Mutating a minibinder against an Aspergillus galactomannoprotein

The target is the antigenic cell wall galactomannoprotein of Aspergillus.

Target sequence: MHFRLPLLLIAAATLTAAIPTPNNDNTLLTKRDADDVVTAVQKISDQTRTLNSSVASYPGGIAGTIDAIKIETEAIGLNFDLRKAVHTAKCSENFTDDGSLNVAAAFLDLLPIVTSTLDNIIDKKPEFDRGLLGFASLSFLVKYNLETEKRLSLKLGDVVQGKLTPEYASIAPLVLGQIEDAFTKAISVYSS

Starting binder: SSIKILIIALMFKTFIKIMAIQDDDDDDDDDDDEKEFEEIMKLLKELKKLAKLFIKQEIKDDDD

In silico complex, binder last:
Amino acid sequence: MHFRLPLLLIAAATLTAAIPTPNNDNTLLTKRDADDVVTAVQKISDQTRTLNSSVASYPGGIAGTIDAIKIETEAIGLNFDLRKAVHTAKCSENFTDDGSLNVAAAFLDLLPIVTSTLDNIIDKKPEFDRGLLGFASLSFLVKYNLETEKRLSLKLGDVVQGKLTPEYASIAPLVLGQIEDAFTKAISVYSS
Amino acid sequence: SSIKILIIALMFKTFIKIMAIQDDDDDDDDDDDEKEFEEIMKLLKELKKLAKLFIKQEIKDDDD
Repeated sequence: MHFRLPLLLIAAATLTAAIPTPNNDNTLLTKRDADDVVTAVQKISDQTRTLNSSVASYPGGIAGTIDAIKIETEAIGLNFDLRKAVHTAKCSENFTDDGSLNVAAAFLDLLPIVTSTLDNIIDKKPEFDRGLLGFASLSFLVKYNLETEKRLSLKLGDVVQGKLTPEYASIAPLVLGQIEDAFTKAISVYSS
Repeated sequence: SSIKILIIALMFKTFIKIMAIQDDDDDDDDDDDEKEFEEIMKLLKELKKLAKLFIKQEIKDDDD
């Protein structure tokens, strides 16, 4: 005890709550649940980096036909990983402060990967427009994938926000807003 | 070319399956979709095989 008595004053809400919410074993269990969410978000980061690389090198046309199939495969894999991450977050207990920090850090690492990938998808609009064997557009499929990934990403963020401690939960809309804006911009490009 | 038509048909089939899974995705039971995901991955593999045949044929016959 090193005269940090304000910690008890900061926990004054726990006094008013007076319900056995502050459980000792829950703190340790909640940290482990946060680790599962961090792992799931890091997997999404890895998948998004892979998609980013595939999109960045996509040439369009007949030469890009196999690359287009690879990109779709990776987009479907990301869909599946997003759905698993949502389930993991729903099944998690509320995070500790340390758990909230680690989850927030994972999302902050994800954010530039997502925005870079969406920027590359925007830049590749002409290539996707001639992606069906060089004579037709894949933009309808790209748009569908973007809409679905946006919905799942925002659902993940919403569920995670409900598990964060109040300080981190209050910052979450800023991060989620940037993700939403990046998706909305890309979807707008693919909507015409 | 007939391979072109077959690719388009398989793409359409694959797209319909993708939409069916993703429409069902608003439910809470995401972990049970793994078999549907594997089916889509099989279709994408078949599409890749067809695309390789198409590219070889087009280099020989038409576009380079």

Every structure and binding outcome here is computed rather than measured.

Round 1. Problem: What does Q22H, in the binder's first helix, do? Solution: It is predicted to boost binding. Q22 lies against the target's Y144 and T148, whereas H22 makes a backbone hydrogen bond to the target's R83. That polar link may account for the gain, and the variant becomes the working design.

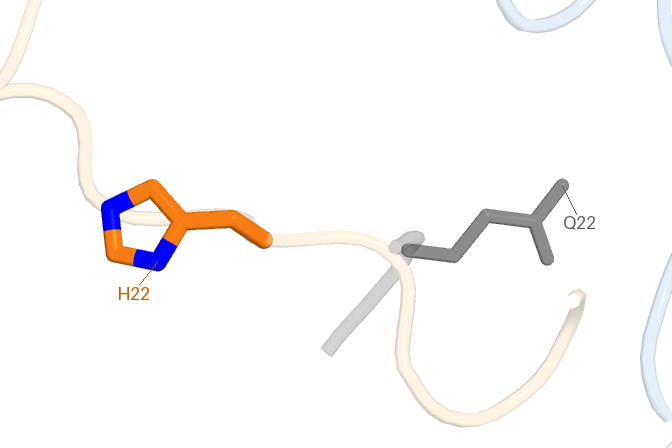
Q22H with the old binder overlaid on the new pose, old side chain gray and new orange; target residues, blue in other close-ups, are too distant to draw. Only one of the repeated predictions is pictured each time, with dashes for its possible hydrogen bonds; the description keeps to bonds found in a majority of the models.

Round 2. Problem: How does F37Y, in the second helix, fare? Solution: Predicted binding is essentially unchanged, so F37 stays. Both rings rest on the target's I76, N79, F80 and R83. Tyrosine adds a hydrogen bond to N79, but binder D25 loses its salt bridge to target K155, and the two effects may cancel.

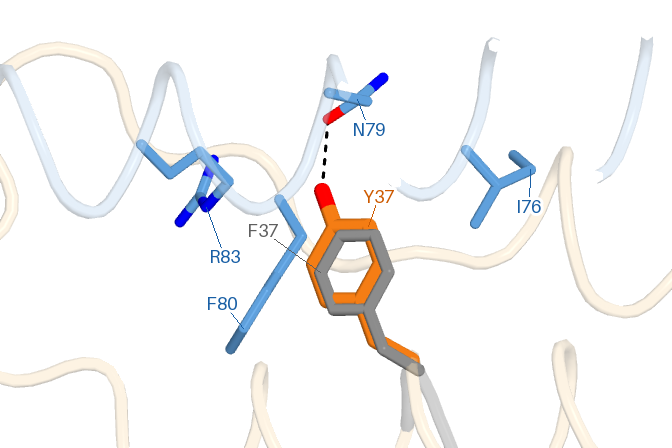
F37Y with target I76, N79, F80 and R83.

Round 3. Problem: What follows from L44I, midway along the second helix? Solution: This mutation is predicted to diminish binding sharply and is dropped. L44 lies against the target's E72 and T73, while the variant has no reliable docked position. Isoleucine is equally hydrophobic but branches nearer the backbone, so shape probably matters here.

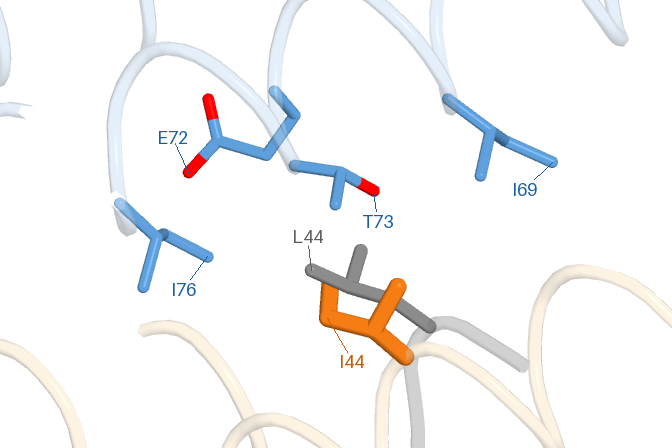
L44I with target I69, E72, T73 and I76.

Round 4. Problem: What about M19Y/D23T/D33N/M41S, spread over both helices? Solution: The set is predicted to diminish binding greatly and is discarded. In the working design, M19 meets target Y144, D23 forms salt bridges with target R83 and R151, D33 grazes target F80, and M41 covers target T73 and I76. The variant cannot be placed with confidence. Losing the charge pairs could hurt, but no single mutation can be blamed.

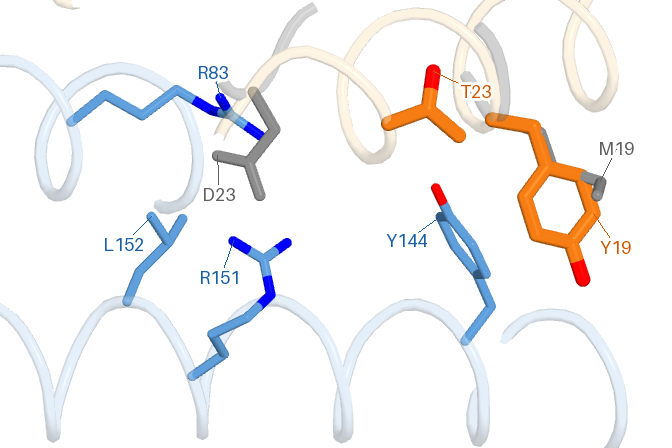
D23T and M19Y overlaid on the earlier pose, with target R83, Y144, R151 and L152.

Round 5. Problem: Does I18V/M41R, one mutation per helix, change anything? Solution: Predicted binding holds roughly level, and neither is kept. The shorter V18 retains the target's I76 and Y144 but loses E72. R41 gives up methionine's contacts with target T73 and I76 and only brushes F80. Those lost contacts appear dispensable.

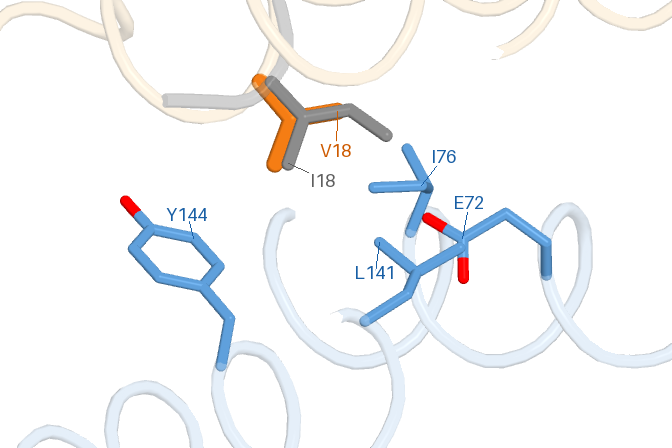
I18V with target E72, I76, L141 and Y144.

Round 6. Problem: What comes of D33M/E34N, early in the second helix? Solution: The pair is predicted to boost binding and joins the working design. D33 hardly reaches the target's F80, whereas M33 settles against both F80 and R83. N34 touches F80 as E34 does. Methionine plausibly suits the aromatic ring and arginine's hydrocarbon stem, though neither mutation is tested alone.

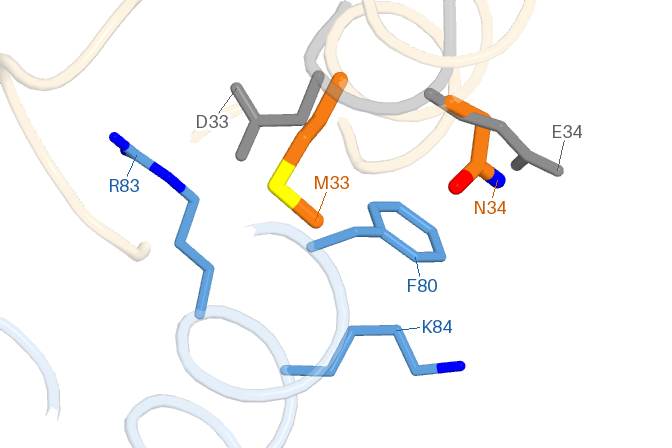
D33M/E34N with target F80, R83 and K84.

Round 7. Problem: How does F37P compare with the working design? Solution: It is predicted to diminish binding severely, so F37 remains. Phenylalanine spans the target's I76, N79, F80 and R83, but no trustworthy pose emerges with proline. Proline removes the aromatic ring and lacks the backbone NH used in helical hydrogen bonding, so it probably disturbs the helix too.

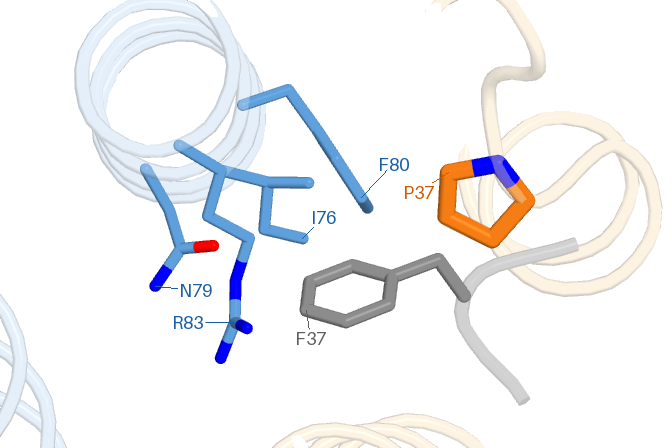
F37P with target I76, N79, F80 and R83.

Round 8. Problem: What happens with L44F/F54M, both in the second helix? Solution: Together they are predicted to diminish binding and are set aside. F44 adds target I76 to E72 and T73, and M54 adds target T65 to L133. Binder I21 and E36 also reach target F80. However, binder I7, N34 and F37 lose target L133, F80 and N79, respectively. The bulkier F44 may unsettle the fit, but F54M could contribute.

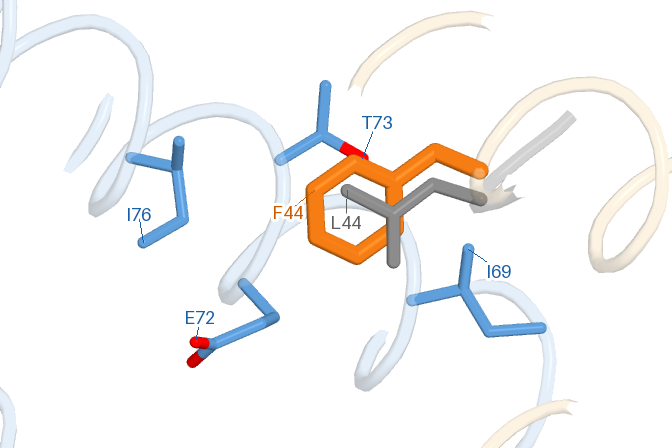
L44F with target I69, E72, T73 and I76.

Round 9. Problem: What is the effect of K4R/K52R, near the binder's two ends? Solution: The prediction barely moves, and the lysines stay. R4 only skims target L133, where K4 makes fuller contact, and R52 meets target I66 just as K52 does. Both swaps preserve a long, positive side chain, which may explain the tolerance.

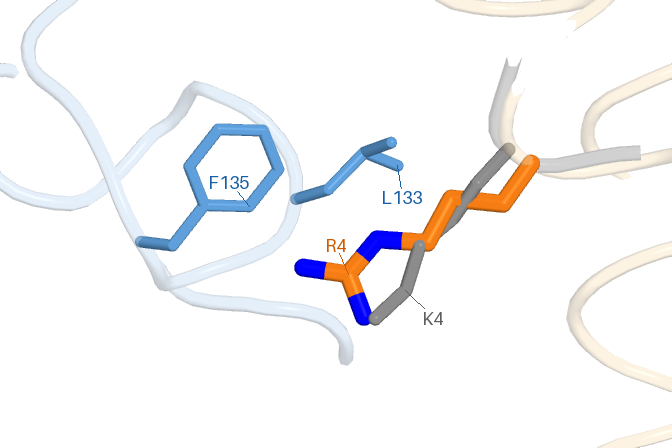
K4R with target L133 and F135.

Round 10. Problem: Where does F15M/I21V, in the first helix, lead? Solution: It is predicted to diminish binding and is not adopted. F15 nestles among the target's F140, L141 and Y144, and M15 loses Y144. I21 lightly touches target N79 and R83, and V21 only R83. The missing ring seems the likelier cause, although the pair leaves that unproven.

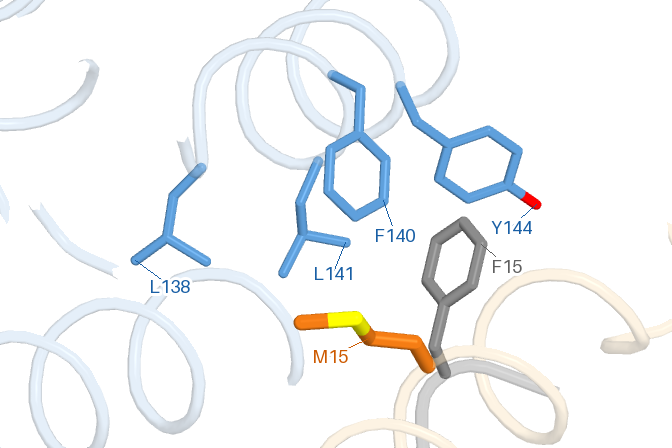
F15M with target L138, F140, L141 and Y144.

Round 11. Problem: How does the binder take D23E/I40A/L47F/K48P? Solution: These mutations are predicted to diminish binding steeply, and none is retained. E23 keeps the charge but loses the salt bridges to target R83 and R151. A40 still meets target I76, and F47 still meets I69. P48 presses on target I69, where K48 grazes I66 and I69. The binder shifts, its first helix gaining contacts with target L132 but F15 leaving target Y144. A proline within the helix is one suspect among several.

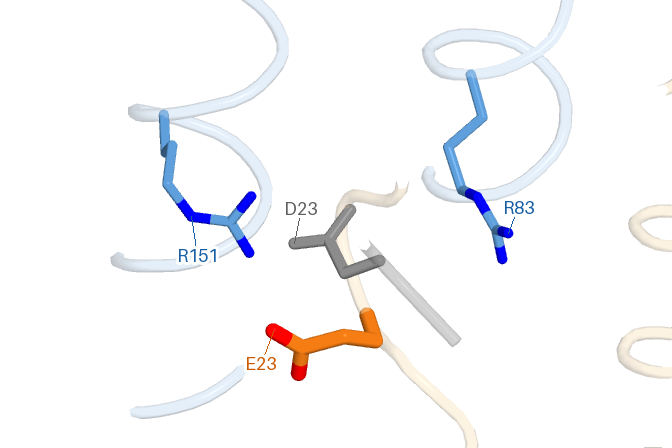
D23E with target R83 and R151.

Round 12. Problem: What does F54Y do, late in the second helix? Solution: Binding is predicted to stay about the same, and F54 is retained. Either ring leans on the target's L133, and the added hydroxyl apparently finds no partner on the target.

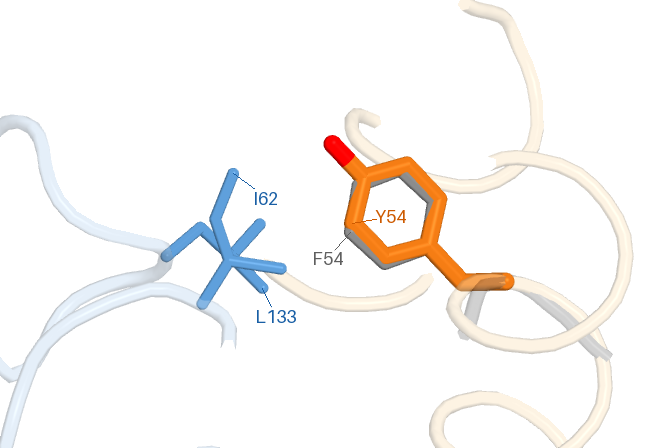
F54Y with the old binder overlaid on the new pose, alongside target I62 and L133.

Round 13. Problem: What should we expect from M11F/D30M, one in each helix? Solution: This combination is predicted to boost binding and is carried forward. M11 touches only target L132, while F11 also reaches L138, F140 and L141. D30 has no stable partner, while M30 lies along target K84 and H87. Both add nonpolar contact, so either or both could be responsible.

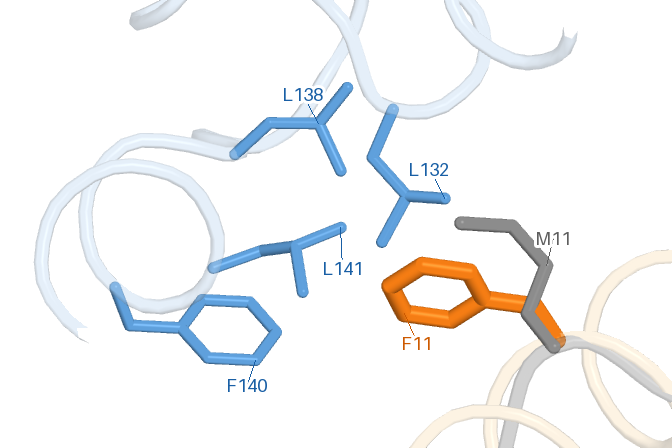
M11F with target L132, L138, F140 and L141.

Round 14. Problem: What results from L47I, in the second helix? Solution: The swap is predicted to diminish binding, so L47 stays. Both residues contact target I69. Elsewhere, binder K4 gains target F135, but F11 loses target L132, and I18 and L44 lose target E72. As at position 44, branching near the backbone may disrupt the packing.

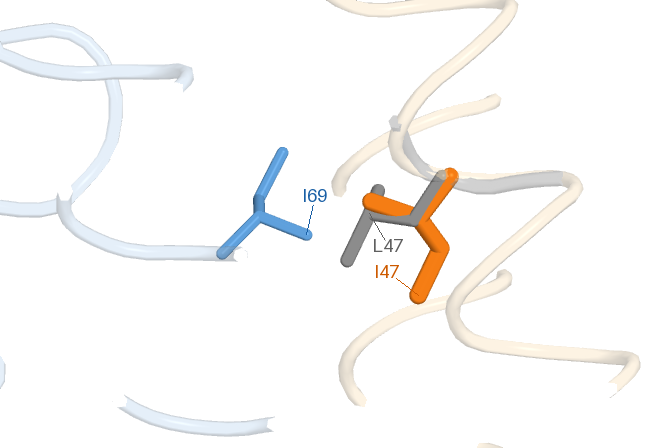
L47I with target I69.

Round 15. Problem: How does S2T/H22L/F37H/E38Q perform? Solution: It is predicted to boost binding and becomes the working design. H22 by now scarcely touches target R83, whereas L22 sits against target F80 and Y144. H37 keeps only F80 of phenylalanine's partners, and positions 2 and 38 make no lasting contact before or after. The binder shifts: F11 trades target L138 and F140 for T65 and I69, F12 picks up target F140, and I18 leaves target E72. Leucine between two aromatics is a plausible benefit, but its share cannot be separated.

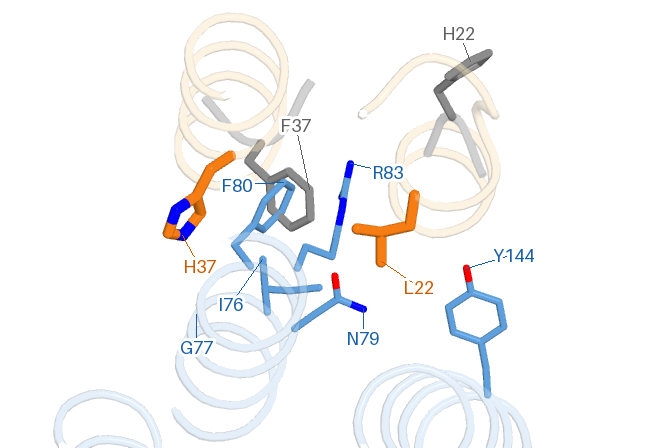
F37H and H22L with target I76, G77, N79, F80, R83 and Y144.

This last design is the best overall, with a confidently modelled interface and far better predicted binding than the start.

Final binder: STIKILIIALFFKTFIKIMAILDDDDDDDMDDMNKEHQEIMKLLKELKKLAKLFIKQEIKDDDD

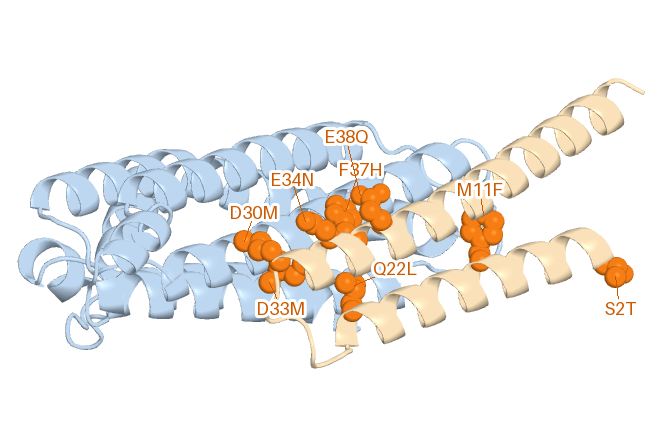
The final complex, target pale blue and binder pale orange, with side chains that differ from the start as orange spheres.

The predictions favor broad hydrophobic coverage of this target. On the binder's first helix, that means phenylalanines at 11, 12 and 15 against the target's I69, L132, L138, F140 and L141, with M19 and L22 around target Y144. Binder D23 ends up hydrogen bonded to Y144 and seems worth keeping, though it is never mutated alone.

On the second helix, the favored design has methionines at 30 and 33 along the target's F80, R83, K84 and H87. Beside them, binder N34 hydrogen bonds to target K84 and E36 pairs with target R83. Position 37 accommodates an aromatic ring at target F80, and leucines at 44 and 47 suit the target's I69, E72 and T73. The predictions argue against isoleucine at those two positions, proline within this helix and, less certainly, removing the ring at 15.